# Reading a Helical Interface on Thf1, One Substitution at a Time

The target is Thf1, a bacterial protein linked to photosystem II in cyanobacteria.

Target, Thf1: MDKIRTVSDTKRDFYNHHTRPINSIYRRFIEELLVEMHLLCVNIDFRYDPIYALGVVASFQQFMQGYRPEEDKNSIFSALCQAVGGDGEKYRHEAQTLLNQVKGMSVSDLIAMGNSARTGEPGEGMLYNTLQAIAKNPQFKYSRLFAIGLYTMVMEIDADLLKEQDKRNETFSQLCNGLNLSSDKLQKDLDLYRSNVDKMGQLLAVIEDALEAERKKREKAKQEVATTPEDSPAN

Binder, the starting 81-residue design: NKKEEKLKIIAKIAKYAAEFIKEIIEYILALEEGDDDFEPKKSKLIKKLELFGYILYYAIFSFDEDEFKEFIKLLKKELKQ

Computed backbone of the complex, before any changes:
Amino acid sequence: MDKIRTVSDTKRDFYNHHTRPINSIYRRFIEELLVEMHLLCVNIDFRYDPIYALGVVASFQQFMQGYRPEEDKNSIFSALCQAVGGDGEKYRHEAQTLLNQVKGMSVSDLIAMGNSARTGEPGEGMLYNTLQAIAKNPQFKYSRLFAIGLYTMVMEIDADLLKEQDKRNETFSQLCNGLNLSSDKLQKDLDLYRSNVDKMGQLLAVIEDALEAERKKREKAKQEVATTPEDSPAN
Amino acid sequence: NKKEEKLKIIAKIAKYAAEFIKEIIEYILALEEGDDDFEPKKSKLIKKLELFGYILYYAIFSFDEDEFKEFIKLLKKELKQ
């Protein structure tokens, strides 16, 4: 309770942990994610949980997937977590544990587990304990990253369910109700996240189409040269 | 008026993005074809990566849906030359 860490403190710790140059294309995303994690972690009501960790992991993977070399990508993720007092290996491990557990579930099972956690029914396991801790915390600090974590679990179970807005909104309304959380902000944050993912996909598709068009143009030019007798004897 | 100013900005950003994408494509294809002198091309690309990264970030995270649709439309137009 002596000093509240500043953004500058957190950025300094990040760059002390990852000392190699950062690809300029990704720098803005990395720093915005770092600031978002920092602002959560200095909030007195914020508590790390595995669903939040999955949100950090999923968001990072989604928008860093083109980063090379891979060892620098891994170093950046570790530095992000360490800069806010966390452990990147713990984030990754707990994220994967949640994903492995939900693979064996239906969306109805997940909703039912949330309701059981809210009412205090006995349960066990990382996911159940996480849901119960959230439902029993009247000071739970909601975050966009938590929303992405919850979204990613449902995506692992039934991605098609999430394509239809009405079904998506109903699913997260039911999940949030089980956690004693309002779904309004979560639904808006997820709509924005989905939009940003779609925008990245559209942009990458435009770039890929342009590259392929240029390849076809060059291949056609090579075929036309190859079938034209350039060195025909002039008589 | 604000709408005309936004459209001019989006068009300018789309033009810059298209020029950078064409340079990336040239670099990729030069590598695939074994171009002997690609080091100056790499150096020029590195200098432009910061601006392109900034443009990509704004297009994905800061444009609303209508702004992004206009950006993609104009980007495709510029890439067709």

The site has two walls. One runs from N23 to E32 on the target, with F63 close by; the other lies between S195 and K222. Greasy residues (I25, F29, F63, M200, L203, V206, L211) form its middle, and charged ones surround them: R27, R28, K199, R218 and K222 are positive, E32 and E214 negative. The binder answers with three helices. Helix 1 faces the region from I207 to R218, helix 2 lies between the two walls, and helix 3 covers K199 to V206.

Structures and binding outcomes here are computer predictions; nothing has been measured in a laboratory. Each variant is compared with the template, the best design so far. A variant that comes out ahead becomes the next template; otherwise the template stays as it was.

## Helix 2, between the two walls

The first variant is G53F/A59F/I60L. In the template, G53 only grazes the target's S24 and I25, A59 lies loosely near K199, and I60 sits against N196, M200 and L203. The variant is computed to be unfavorable. F53 does gain I25, but F59 finds no steady partner and L60 keeps only loose contact with K199 and L203. Binder residues Y57, F61 and I72 each lose a contact too. Perhaps the added bulk disturbs the packing, though the three substitutions can't be separated.

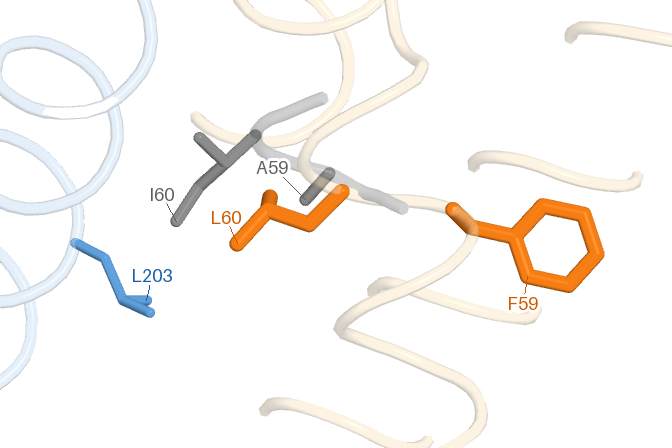
Close-up of I60L and A59F near the target's L203, with the old binder laid onto the new pose; old side chains are gray, new ones orange and target residues blue. In every panel, a dashed line is a polar contact in that particular model; the text counts only contacts that most of the models share.

Next comes L49I/Y57L/F61K. L49 rests on the target's I25, Y57 on R28, F29 and E32, and F61 on F29, F63 and N196. This variant ranks lower in the prediction. I49 merely grazes S24 and I25, and L57 keeps only R28. K61 forms a salt bridge with E32 but gives up both phenylalanines, a trade that probably costs greasy contact.

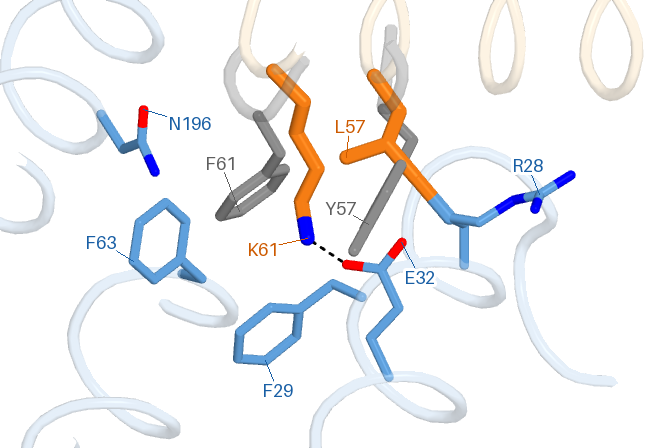
Close-up of Y57L and F61K, with the target's R28, F29, E32, F63 and N196.

L29V/F61L/F71L trims three side chains. L29 lies against the target's L211, E214 and R218, F61 fills the pocket just described, and F71 is only loosely near L203. The modelled interaction gets weaker. V29 holds on to R218 alone, L61 barely reaches N196, and L71 has no steady partner. Smaller side chains covering less surface is a likely reason, with the blame unassigned.

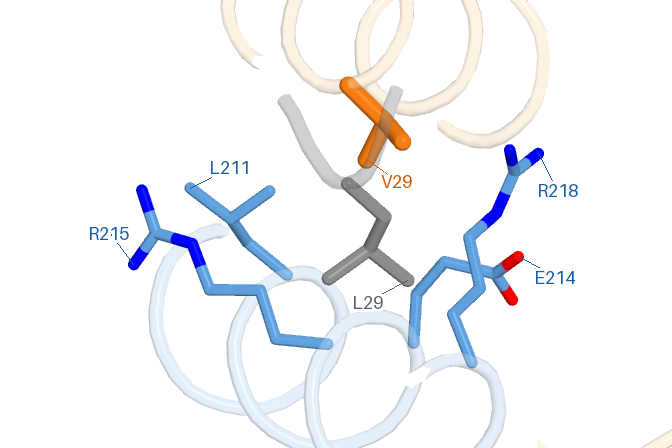
Close-up of L29V, with the target's L211, E214, R215 and R218.

## Helix 3, along K199 to V206

In E32Y/F68D/I72V, the original E32 makes a salt bridge with the target's R215, F68 covers K199 and Q202, and I72 sits on L203 and V206. The variant falls far behind in the prediction. The model no longer places the binder reliably, so there are no new contacts to interpret and no way to say which substitution matters most.

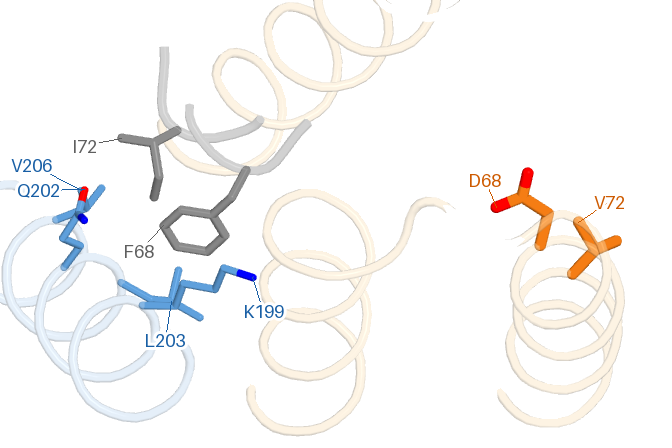
Close-up of F68D and I72V, the variant laid onto the earlier design's pose, with the target's K199, Q202, L203 and V206.

I60V/F68L changes two neighbors in the greasy middle: I60, on the target's N196, M200 and L203, and F68, on K199 and Q202. It is expected to be a much weaker binder. Yet many contacts survive. V60 touches N196, K199 and M200, and its backbone hydrogen-bonds to K199; L68 meets K199 and L203. I72 trades V206 for Q202. Lost side-chain volume may contribute, but the contacts alone don't explain so large a drop.

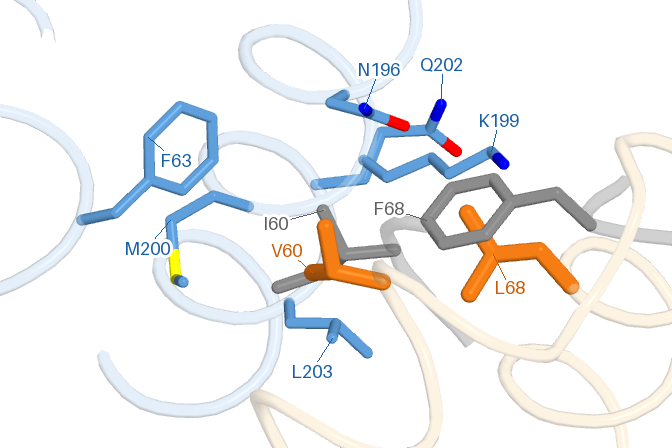
Close-up of I60V and F68L, with the target's F63, N196, K199, M200, Q202 and L203.

I60M/E65I/F68V returns to those two positions and adds E65, which hydrogen-bonds to the target's S195. The variant comes out behind in the prediction. M60 reaches K199 and L203, V68 keeps only K199, and I65 has no steady partner. Isoleucine's side chain cannot hydrogen-bond, so the link to S195 goes; how much that matters beside the other two changes is unknown.

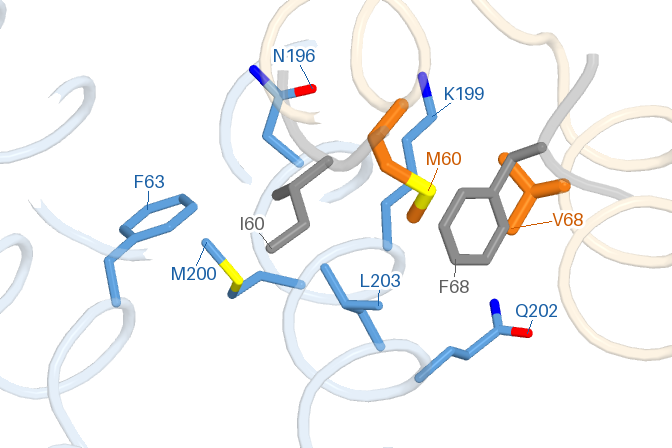
Close-up of I60M and F68V, with the target's F63, N196, K199, M200, Q202 and L203.

## The edges of the helices

I28E/G53K places charge at two lightly used positions: I28 grazes the target's L211 and R215, and G53 grazes S24 and I25. The variant ranks lower. E28 is now only loosely near N23, while K53 lies against R28. Two positive charges side by side are a plausible cost, and Y57 also loses F29.

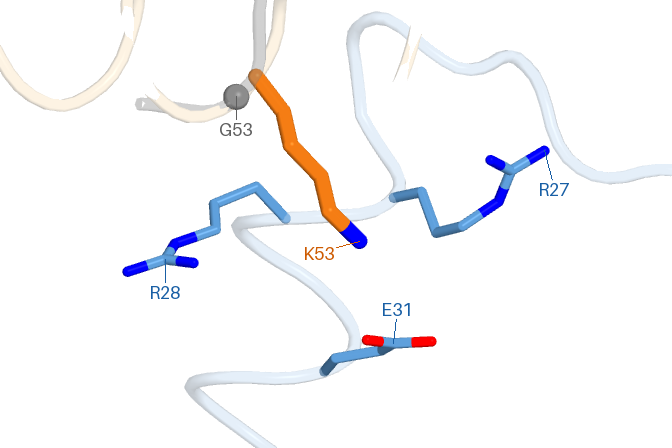
Close-up of G53K, with the old binder laid onto the new pose and the target's R27, R28 and E31.

In A59M/L75Y, A59 starts loosely near the target's K199, and L75 packs against V206. The prediction is unfavorable, although M59 stays near K199 and Y75 touches both L203 and V206. The contacts give no explanation here.

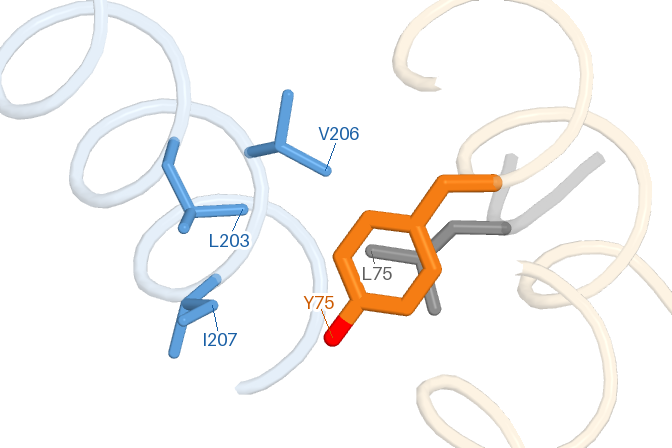
Close-up of L75Y, with the target's L203, V206 and I207.

E32I/Y57L/F68I alters a salt bridge to the target's R215, an aromatic contact with R28, F29 and E32, and the cover over K199 and Q202. The modelled interaction gets far weaker. I32 finds no steady partner, L57 shifts to I25 and Y26, and I68 keeps only K199. An uncharged isoleucine cannot form a salt bridge, but the three losses arrive together.

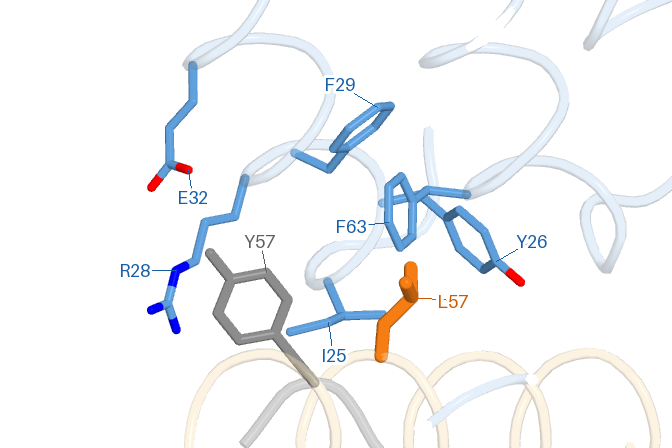
Close-up of Y57L, with the target's I25, Y26, R28, F29, E32 and F63.

E26D/L56Q/F61Y starts from E26, which pairs with the target's R218 but sits near the like-charged E214; L56, on L203; and F61, on F29, F63 and N196. This variant comes out behind. D26 behaves as E26 did, and Q56 still touches L203, but Y61 keeps only N196. Tyrosine's added polarity may suit the greasy pocket less well.

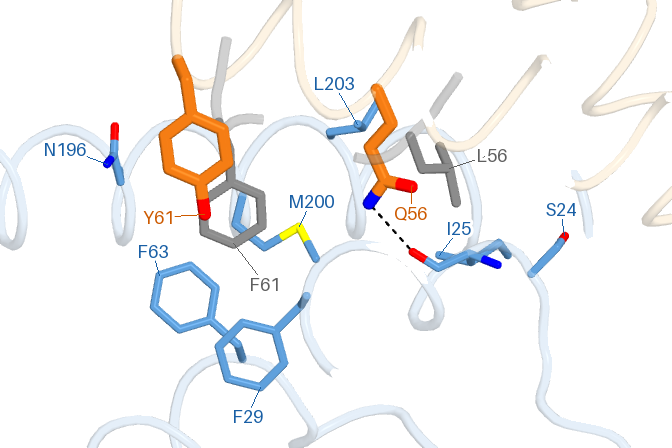
Close-up of F61Y and L56Q, with the target's S24, I25, F29, F63, N196, M200 and L203.

## The charged rim, R28 and R218

E26D/Y54E pairs the same aspartate with a change at Y54, which lies against the target's R28. The variant is computed to be favorable, and both substitutions carry forward into the template. E54 still touches R28 and now forms a salt bridge with it, a sensible match of opposite charges. D26 keeps R218 and is no longer listed close to E214. Either change could be helping.

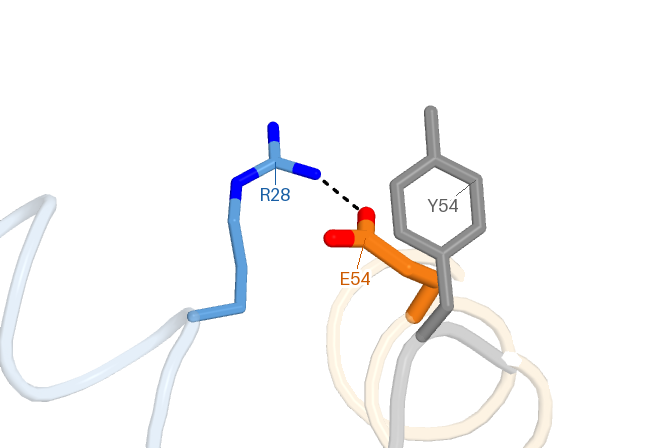
Close-up of Y54E beside the target's R28.

From this new template comes I25A/L29H/L49K. I25 packs on the target's A210, L211 and E214, L29 on L211, E214, R215 and R218, and L49 on I25. The variant ranks higher, so all three substitutions are carried forward. A25 keeps E214, and its backbone hydrogen-bonds to R218. H29 retains R218, while K49 stays on I25 and hydrogen-bonds to N23. The E32–R215 salt bridge disappears. Polar side chains may suit this mixed rim, but the gain belongs to the trio.

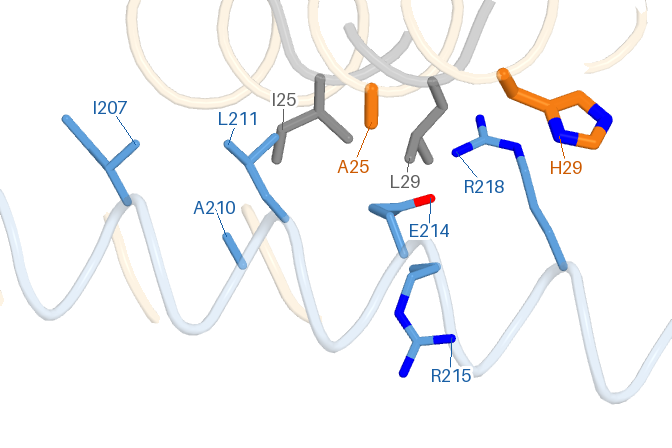
Close-up of I25A and L29H, with the target's I207, A210, L211, E214, R215 and R218.

## The core and rim revisited

I24L/Y57F makes two conservative changes, at I24 on the target's L211 and Y57 on R28, F29 and E32. The prediction puts it level with the template, which stays. Both new residues keep the same partners. Y57's hydroxyl therefore seems to matter little, unless the two effects cancel.

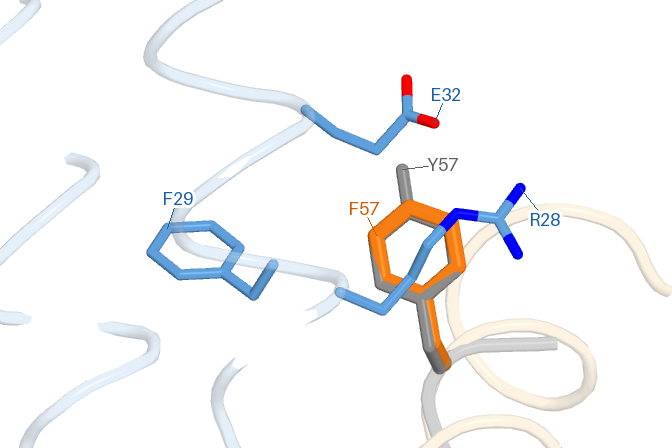
Close-up of Y57F, with the target's R28, F29 and E32.

F52S/F63L/L79Q touches three places: F52 on the target's I25, the binder's own F63, whose backbone hydrogen-bonds to K199, and L79 on A210. The variant is expected to be a much weaker binder. S52 has no steady partner, and Q79 only grazes A210. L63 keeps its backbone bond, as a side-chain change can allow. K49 also loses N23 and I25. Small, polar S52 probably covers I25 poorly, though it isn't tested alone.

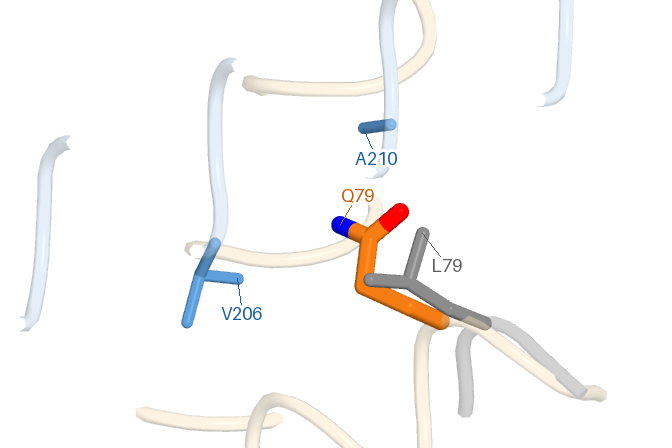
Close-up of L79Q, with the target's V206 and A210.

In S62L/K80A, neither original residue has a steady target contact. The variant ranks about even, and the template stays. L62 just brushes the target's R28, A80 touches nothing, and I60 loses K199. Little change is unsurprising at positions that do so little.

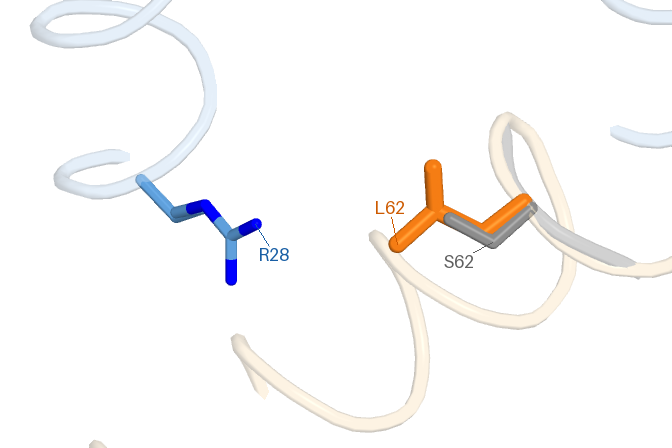
Close-up of S62L near the target's R28.

A25D/F61M starts from A25, which touches the target's E214 and bonds to R218 through its backbone, and F61 in its usual pocket. The variant falls far behind. D25 forms a salt bridge with R218 but lies against the like-charged E214, and D26 loses its own bridge to R218. M61 keeps F63 and N196 but not F29. Charge repulsion at E214 is a likely contributor.

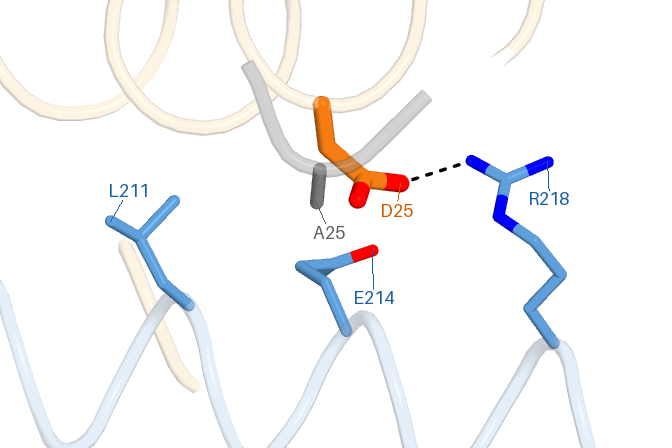
Close-up of A25D, with the target's L211, E214 and R218.

F52H/F61Y alters two aromatics, F52 on the target's I25 and F61 on F29, F63 and N196. It is computed to be unfavorable. H52 has no steady partner, and Y61 again keeps only N196. K49 loses N23, and E33 loses its salt bridge with K222. More polar rings may suit these greasy spots less well, but the effects remain joined.

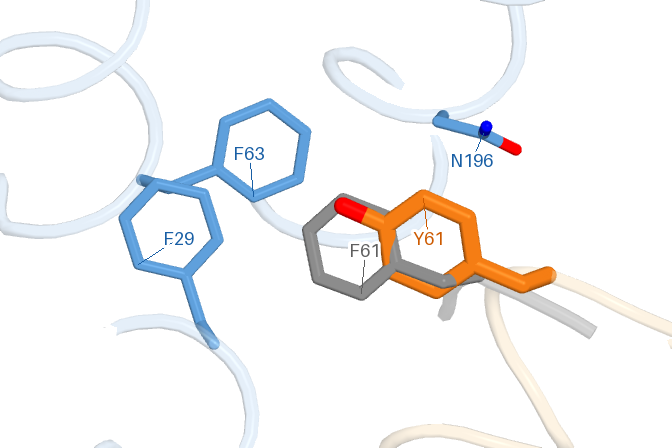
Close-up of F61Y, with the target's F29, F63 and N196.

The best design overall is therefore the template carrying I25A/E26D/L29H/L49K/Y54E, predicted to be far ahead of the start.

Binder, the final design: NKKEEKLKIIAKIAKYAAEFIKEIADYIHALEEGDDDFEPKKSKLIKKKELFGEILYYAIFSFDEDEFKEFIKLLKKELKQ

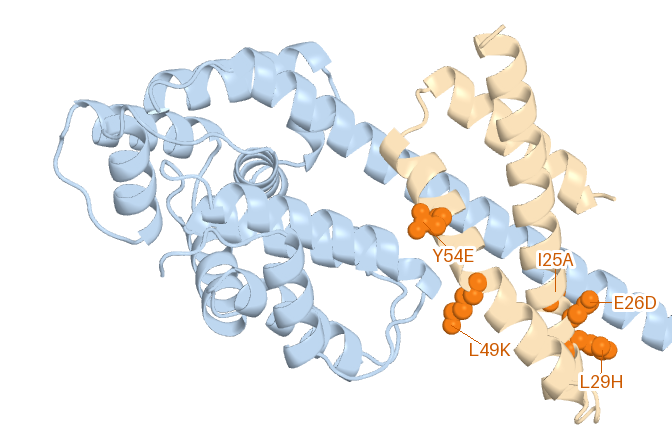
The whole final complex, target pale blue and binder pale orange, with side chains that differ from the start as orange spheres.

## What this target wants from a binder

The predictions favor a greasy center with a polar, charge-matched rim. In the center, F61 belongs against the target's F29, F63 and N196: lysine, leucine, tyrosine and methionine there all appear in variants that rank lower. F68, over K199, Q202 and L203, shows the same pattern with aspartate, leucine, valine and isoleucine, as does I60 with leucine, valine and methionine. None of these was tested alone, so the patterns are suggestive. At F52, facing I25, serine and histidine both lose contact. Position 57 seems to want an aromatic ring: phenylalanine holds level, while leucine appears only in weaker-ranked variants.

At the rim, the predictions favor acids facing arginines, as with E54 on R28 and D26 on R218, and K49 beside N23. Position 25 does well small and uncharged, and H29 works alongside it. What to avoid is charge facing like charge, such as an acid at 25 beside E214 or, less certainly, a lysine at 53 beside R28. A new salt bridge doesn't reliably repay lost packing, as K61 suggests.